# Side-chain choices in a minibinder against a Nudix hydrolase

The target is a Nudix hydrolase domain-containing protein from Actibacterium, or possibly one domain of it.

Target sequence: MTDRAAFAAIGALPERIEFEAAIVIARDSSDRILMQLRDDIPKIAAPGMWCLFGGGQEGQETLAQAAQREFWEETGVMLGPDELSPFARIATAARPDGVLYAYQSLRLLTPDAIKLGEGAGFAFLTASQIENLPVVRSSRLVIEHFFSQL

Starting binder sequence: MSRRLIEAIAELLLSDDELGIRDIEVDPDGSIELVTESGHRIRIEPDDDDDDDTVRAELYSPDGDDDPVVTGVVLEAAAAFFVEMFDRIVSRLR

This is the structural model for those sequences.
């Protein structure tokens, strides 16, 4: 059972939370972050921007189960429950009164481990490379916080 | 099908004035290597899992290091955004 207090808050959170989703910080052995390139198809939010993989809960899923399922669907990598560590939570502008819960993967990954299942692409990127790209704001702030803890 | 995507991405890279591509080589397997005026190398190759809609793209520094600075995979529909990423990285590293 994951207590939401285990996720350090980044900035102000909504007083009433109406939407919750999980995102995953995954990295290689050189601290490059796995980033998703969003499709430019009109039906998705933020086409052409980079973000962390993840998504919302389905049915009766916990946040950890949603993180595991969404990450597997999008990357082909099945992270075990002991490989997901609560890291941070942040408000998202994508949904009214929404909060994203970022896990970090304790398993290091490589490009060869990824089979792209959703999104238009991926890349493993350094902090300085990410700084210079169009990144979804919530993902950017989570990643900046992550690197501040190193 | 991957060959067609590789050629499309190469055309985008060649037309990007900021990258300044000065050389291109095509390997027997259809992979392509491009060299920028800054000396960076860009390699575009078939993705290993037989997905015809994706290619593997790598960026290498000018110093001859065998390890890529960036590795990723991209669909044809998003190729222009991937080329923009390389452009931004190469421009900052000059």
């Amino acid at each position: 059972m994951t207590d939401r207090a285990a996720f350090a808050a980044i900035g102000a959170l909504p007083e009433r939370i109406e939407f919750e989703a999980a995102i995953v910080i995954a990295r290689d052995s050189s601290d490059r972050i796995l980033m998703q390139l969003r499709d430019d198809i009109p039906k998705i939010a933020a086409p052409g921007m980079w973000c962390l993989f993840g998504g919302g809960q389905e049915g009766q899923e916990t946040l950890a189960q949603a993180a595991q399922r969404e990450f597997w669907e999008e990357t082909g990598v099945m992270l075990g429950p002991d490989e997901l560590s609560p890291f941070a939570r942040i408000a998202t502008a994508a949904r009214p009164d929404g909060v994203l819960y970022a896990y970090q993967s304790l398993r290091l990954l490589t490009p060869d481990a990824i089979k792209l299942g959703e999104g238009a692409g991926f890349a493993f990127l350094t902090a300085s490379q990410i700084e210079n790209l169009p990144v979804v704001r919530s993902s950017r702030l989570v990643i900046e916080h992550f690197f501040s803890q190193l | 099908m991957s060959r067609r995507l590789i050629e499309a991405i190469a055309e985008l890279l060649l037309s990007d004035d900021e990258l300044g591509i000065r050389d291109i080589e095509v390997d027997p397997d259809g992979s392509i290597e491009l060299v920028t005026e800054s000396g960076h190398r860009i390699r575009i190759e078939p993705d290993d899992d037989d997905d015809d809609d994706t290619v593997r793209a790598e960026l290498y520094s000018p110093d001859g290091d065998d390890d890529p600075v960036v590795t990723g995979v991209v669909l044809e529909a998003a190729a222009a955004f991937f080329v923009e990423m390389f452009d931004r990285i190469v421009s900052r590293l000059r």

All structures here are computed, and the effects on binding are estimates that no experiment has tested.

## Candidate 1

Q: What do V74I, in the binder's fifth strand, and R88Y, in its second helix, do to the starting design?

A: They are predicted to impair binding greatly. Y88 packs against and hydrogen-bonds to target N132, but the arginine's bond to that residue's backbone is gone. I74 only grazes the target, much as valine did. Binder M85 also loses its packing on target A123 and L125, so the bulkier residues may disturb the nearby fit. The starting sequence remains the working design, which changes only with a predicted gain.

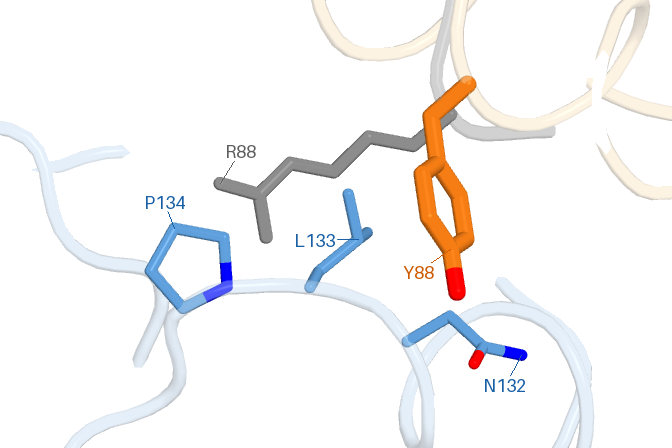
R88Y near target N132, L133 and P134, with the old side chain gray, the new one orange and target residues blue. Dashes in these pictures mark polar contacts in a single prediction; the text follows the consensus of the predictions, so the two can differ.

## Candidate 2

Q: How does V69M, in the binder's fifth strand, fare?

A: It brings a predicted gain and joins the working design. Position 69 hydrogen-bonds through its backbone to target R32 and Q129 both before and after. Methionine is longer and more flexible than valine, but the contacts do not reveal why it is preferred.

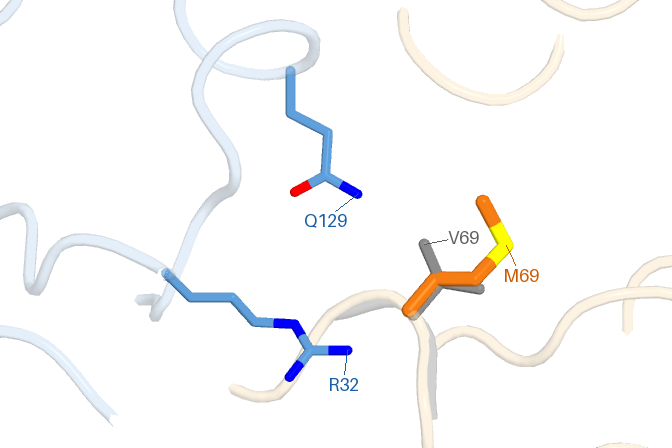
V69M beside target R32 and Q129.

## Candidate 3

Q: What follows from D50G in a binder loop, T71E in the fifth strand and F81L in the second helix?

A: A large predicted loss follows. E71 keeps threonine's packing on target P111 and backbone bond with F124, and adds a salt bridge to target R32. L81 still packs on target L37 but trades G48 for D40. Position 50 has no lasting contact either way. Losing the broad aromatic face at 81 may outweigh the new charge pair, although no substitution is isolated.

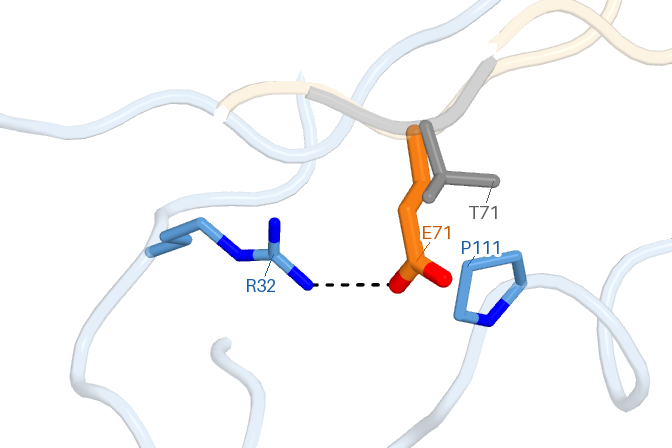
T71E with target R32 and P111.

## Candidate 4

Q: What happens when M69V is paired with I89L in the binder's second helix?

A: Binding is predicted to suffer greatly. V69 keeps the backbone bond to target Q129 but lacks the one to R32, while L89 packs on target Q129 as isoleucine did. Undoing the favorable methionine probably contributes, and leucine's share is unknown.

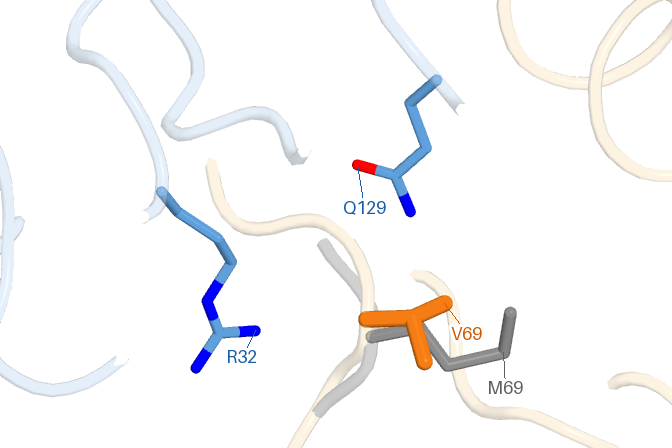
M69V next to target R32 and Q129.

## Candidate 5

Q: How do V74I and L75V in the fifth strand combine with I89Y in the second helix?

A: The predicted loss is large, and the model finds no reliable placement for the binder. In the working design, L75 packs on target A120 and pairs with its backbone, V74 lies lightly against that region, and I89 rests on target Q129. The altered shapes may fit poorly, but there are no dependable new contacts to show which matters.

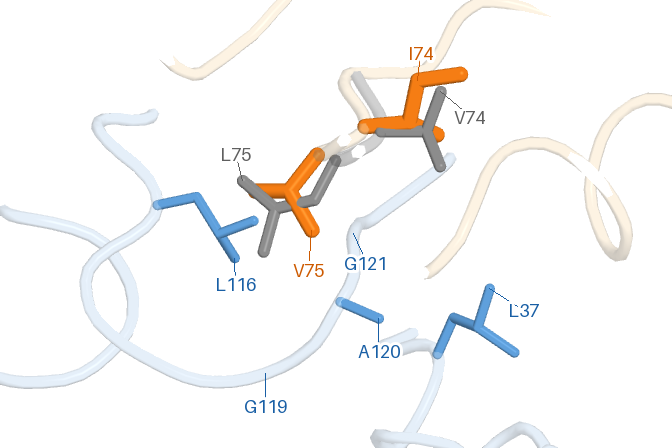
L75V and V74I near target L37, L116, G119, A120 and G121.

## Candidate 6

Q: What is the effect of L75R alone, in the binder's fifth strand?

A: Predicted binding is essentially unchanged. Arginine preserves the packing and backbone bond with target A120, while its long side chain reaches target L116 and hydrogen-bonds to the backbone of G119. Binder D49 also gains a salt bridge with target K115. The cost of ordering and desolvating these charged groups may offset the added contacts. The working design keeps L75.

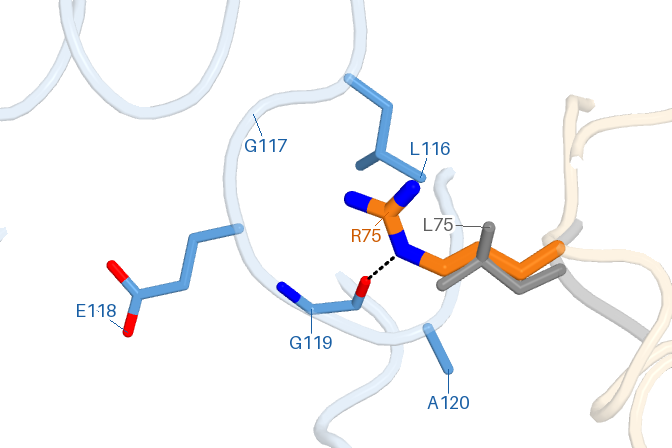
L75R beside target L116, G117, E118, G119 and A120.

## Candidate 7

Q: How does the working design respond to M69G?

A: The substitution is predicted to impair binding severely. G69 retains the backbone bond to target R32 but loses the one to Q129, and new packing of binder R88 on target L133 does not compensate. Glycine's flexibility may loosen the strand, so a side chain can matter even where the backbone makes the contacts.

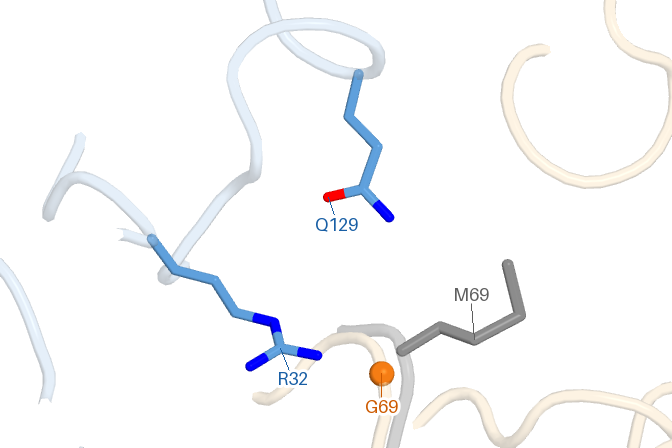
M69G with target R32 and Q129.

## Candidate 8

Q: What comes of G72D in the fifth strand together with R88H in the second helix?

A: The pair gives a large predicted loss, with no trustworthy bound arrangement. G72 lies just against target F122 and A123, where an aspartate might be crowded or partly buried. Histidine may also be too short to reproduce R88's bond to the backbone of target N132. Either could be responsible.

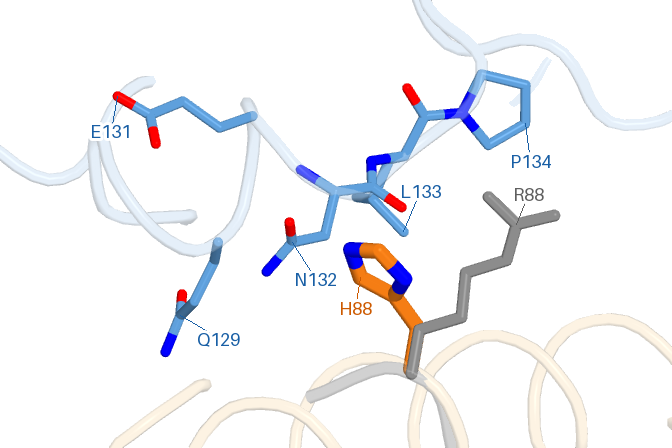
R88H, with the variant laid onto the earlier design's pose, near target Q129, E131, N132, L133 and P134.

## Candidate 9

Q: How do T71E and F81L fare alongside E84D in the binder's second helix?

A: Together they are predicted to impair binding greatly. E71 again forms a salt bridge with target R32, and L81 again exchanges target G48 for D40. Position 84 makes no stable contact. Binder R88 gains a backbone bond with target N132, while binder R92 stops packing there. The similar result in candidate 3 casts suspicion on the shared pair without separating its members.

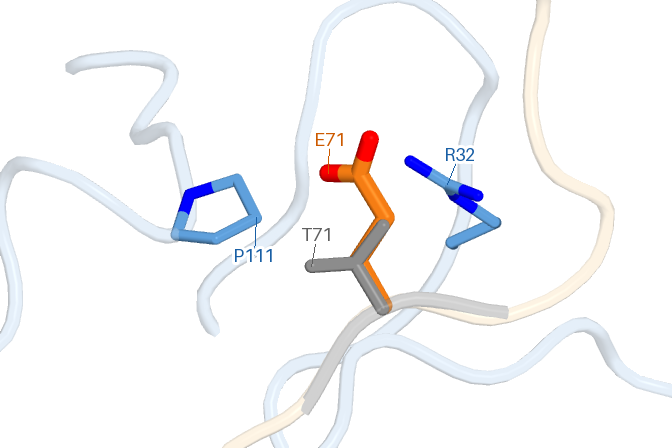
T71E beside target R32 and P111.

## Candidate 10

Q: What results from D67W, in the loop before the fifth strand, with M69Y and R88L?

A: The result is a large predicted loss. W67 gives up aspartate's salt bridge with target R32 for glancing contacts. Y69 packs on target R32 but loses the bond to Q129, and L88 cannot supply arginine's side-chain bond to target N132. Binder L93 gains packing on target N132 as binder R92 loses it. Binder V70 also leaves target L125, and binder T71 loses its backbone bond with target F124, suggesting that the strand pairing frays.

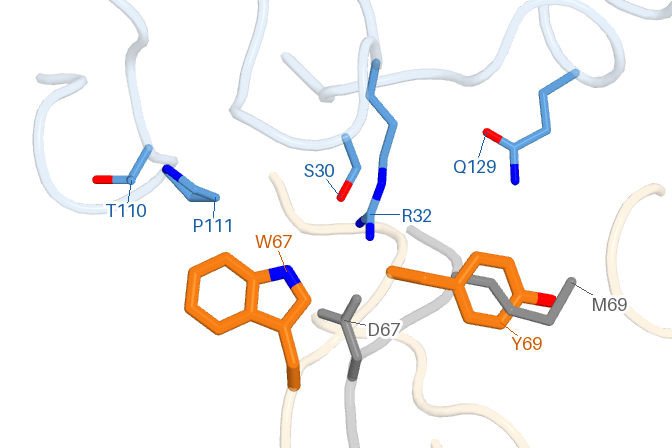
M69Y and D67W near target S30, R32, T110, P111 and Q129.

## Candidate 11

Q: What do D67N and L75P do at opposite ends of the binder's fifth strand?

A: They are predicted to impair binding severely, leaving the binder's position uncertain. Asparagine lacks the charge for D67's salt bridge with target R32. Proline has no backbone NH and suits strands poorly, so it may disrupt the pairing with target A120. Both explanations are inferred from the working design.

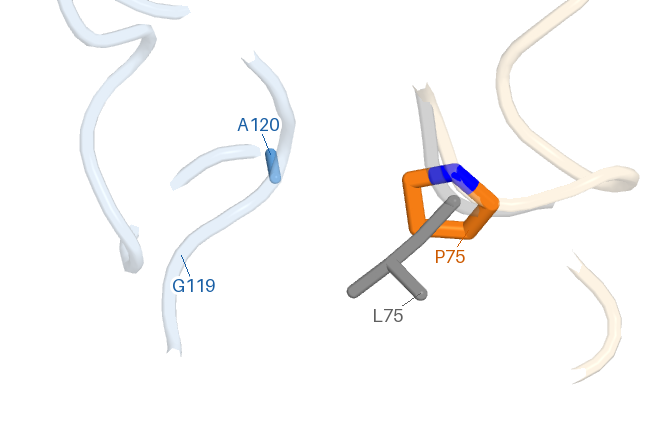
L75P by target G119 and A120.

## Candidate 12

Q: How does the combination of T71I, L75F and R88K turn out?

A: It carries a large predicted loss. I71 preserves threonine's contacts with target P111 and F124, and F75 keeps those with A120 while extending onto target L116 and G119. K88 packs on target N132 but lacks the bond to its backbone. Arginine's hydrogen-bonding geometry may matter more than positive charge alone, though the other substitutions could contribute.

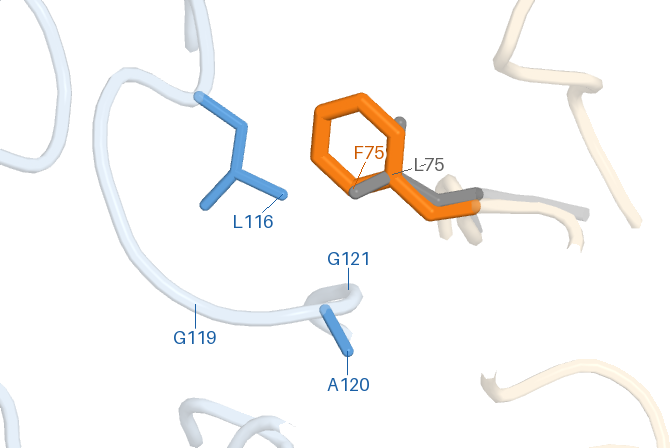
L75F with target L116, G119, A120 and G121.

## Candidate 13

Q: What happens with M69K in the strand and R88F and I89Y in the helix?

A: Predicted binding falls sharply, and no dependable complex emerges. Lysine would bring positive charge near target R32, phenylalanine cannot make R88's side-chain bond to target N132, and tyrosine needs more room than I89 against target Q129. These are possible causes that this candidate cannot distinguish.

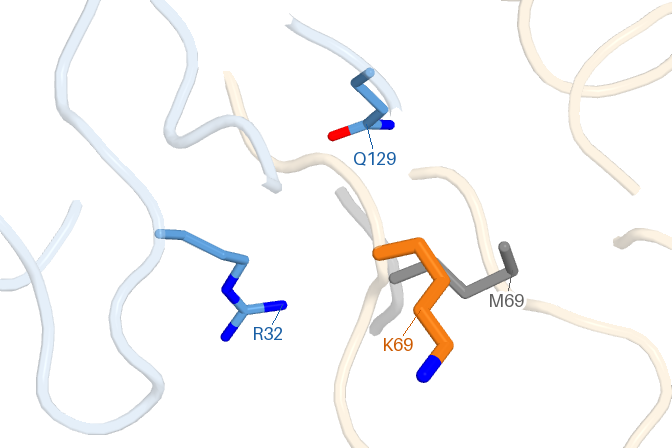
M69K near target R32 and Q129.

## Candidate 14

Q: What is the outcome of L75Y in the strand with F81H in the helix?

A: A predicted loss results, though a milder one than the earlier losses. Y75 keeps the contacts with target A120 and adds L116. H81 retains packing on target L37 and G48 and hydrogen-bonds to D40. Binder A78 newly meets target L37, and binder R92 bonds to the backbone of target S128. The added contacts do not explain the decline, but a polar ring may suit the L37 surface less well than phenylalanine.

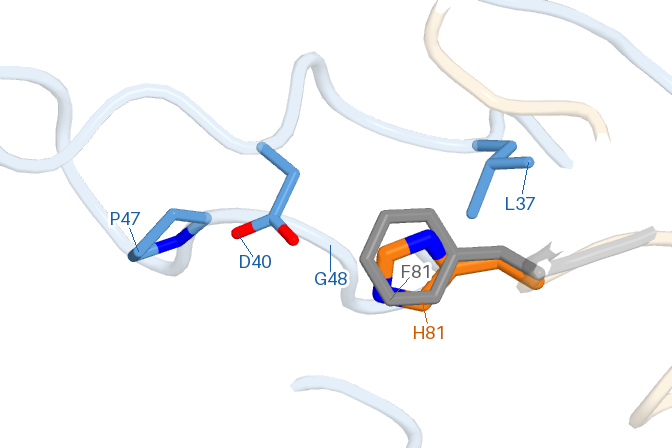
F81H among target L37, D40, P47 and G48.

## Candidate 15

Q: How do R56E in the binder's fourth strand, V73T in its fifth and R92V in its second helix affect it?

A: They produce a large predicted loss and no reliable binding geometry. R56E puts a negative charge where arginine formed a salt bridge with target D112, making repulsion plausible. Threonine adds a hydroxyl where V73 packed on target F122, and valine cannot make R92's side-chain bond to target N132. Their separate effects are unresolved.

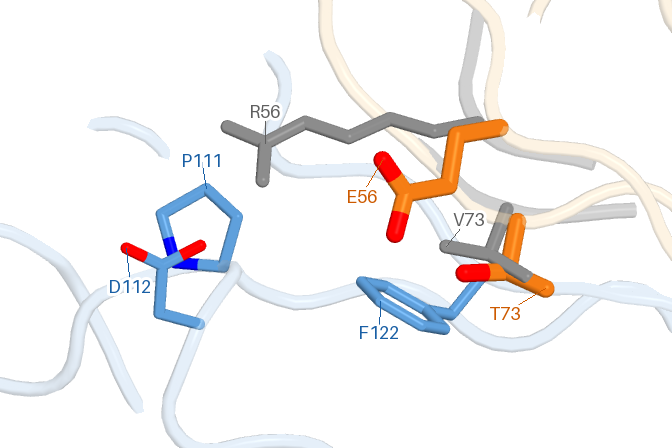
V73T and R56E with target P111, D112 and F122.

## Candidate 16

Q: What follows when L75R is combined with D47N in a binder loop and R92T in the second helix?

A: The set is predicted to improve binding, and all three enter the working design beside M69. R75 keeps the contacts with target A120, packs on L116 and bonds to the backbones of G117 and G119, a loop whose carbonyls suit arginine's donors. Binder A78 and R88 gain packing on target L37 and L133, respectively. N47 has no persistent contact, and T92 gives up arginine's bond and packing to merely brush target N132. Since L75R alone was neutral, the gain appears to need at least one companion substitution.

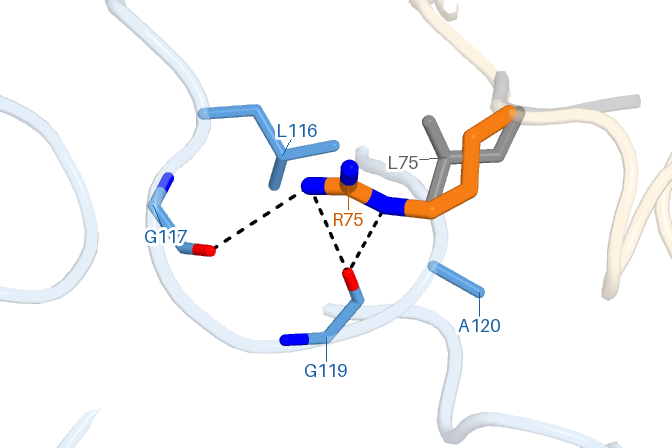
L75R with target L116, G117, G119 and A120.

## Candidate 17

Q: What do G20R, in a binder loop, and T92A do to the working design?

A: They yield a predicted gain, and both are kept. R20 makes no sustained target contact, and A92 only brushes target N132, as threonine did. Elsewhere, binder A77 and F81 begin packing on target D39, while binder M85 leaves target L125. Alanine's preference for helices could help the binder settle, but the direct contacts do not explain the gain or assign it to either substitution.

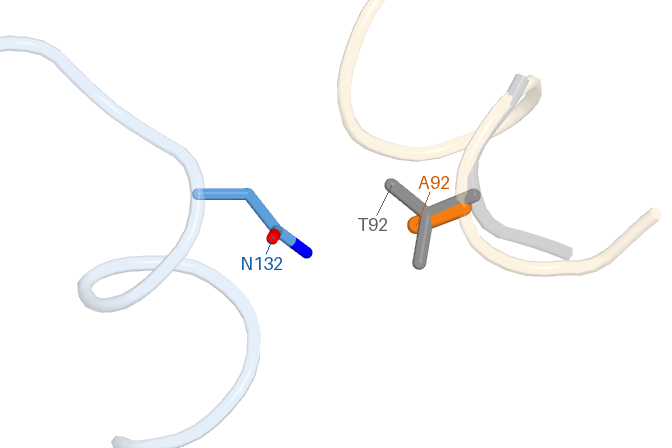
T92A beside target N132.

## Candidate 18

Q: How does P68W, just before the binder's fifth strand, fare with V73L and R75F within it?

A: The trio is predicted to impair binding greatly, and the model cannot place the binder with confidence. Replacing P68 may relax a loop whose backbone bonds to target R32. Leucine changes the shape facing target F122, and phenylalanine cannot make R75's bonds to target G117 and G119. Which matters most is unknown, and none is kept.

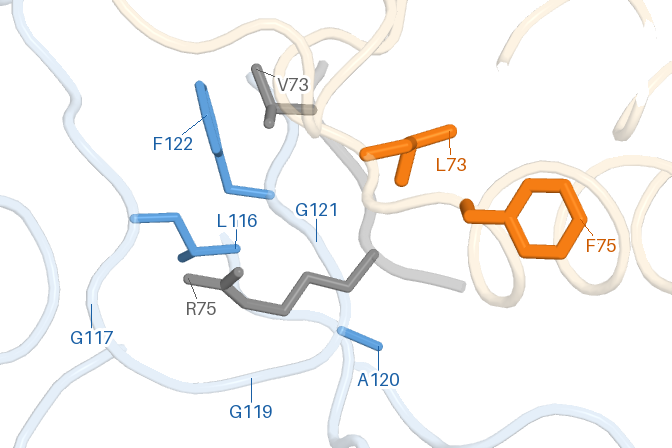
V73L and R75F near target L116, G117, G119, A120, G121 and F122.

## The final design

Candidate 17 is the best overall, carrying G20R, D47N, V69M, L75R and R92A. It has a confidently modeled interface and a large predicted gain over the start.

Final binder sequence: MSRRLIEAIAELLLSDDELRIRDIEVDPDGSIELVTESGHRIRIEPNDDDDDDTVRAELYSPDGDDDPMVTGVVREAAAAFFVEMFDRIVSALR

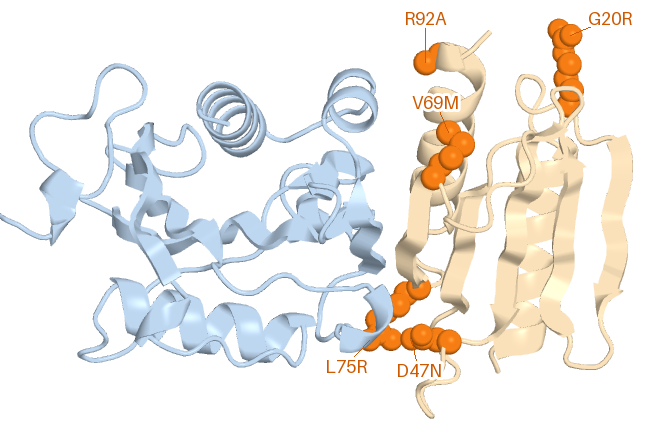
The final complex, with the target pale blue, the binder pale orange and side chains that differ from the start as orange spheres.

## What this target wants

The predictions favor a binder strand that pairs through positions 71, 73 and 75 with the backbones of target F124, F122 and A120. Compact binder V70, T71 and V73 pack on target L125, P111 and F122. Methionine is preferred to valine or glycine at binder position 69. Arginine at 75 reaches the target's glycine-rich loop, though it brings no predicted gain alone.

On the binder's helix, the models favor nonpolar F81, F82 and M85 over the target surface formed by L37, W50 and L133, with I89 against target Q129. Binder R88 bonds to the backbone of target N132, whereas position 92 can be small. Complementary charges complete the interface, pairing binder R56 with target D112 and binder D67 with target R32.

The predictions argue against glycine at binder position 69 and, less certainly, against proline at 75, aspartate at 72, removing either charge pair, or replacing F81 or R88, changes seen only in combinations. Extra contacts alone do not ensure a predicted gain.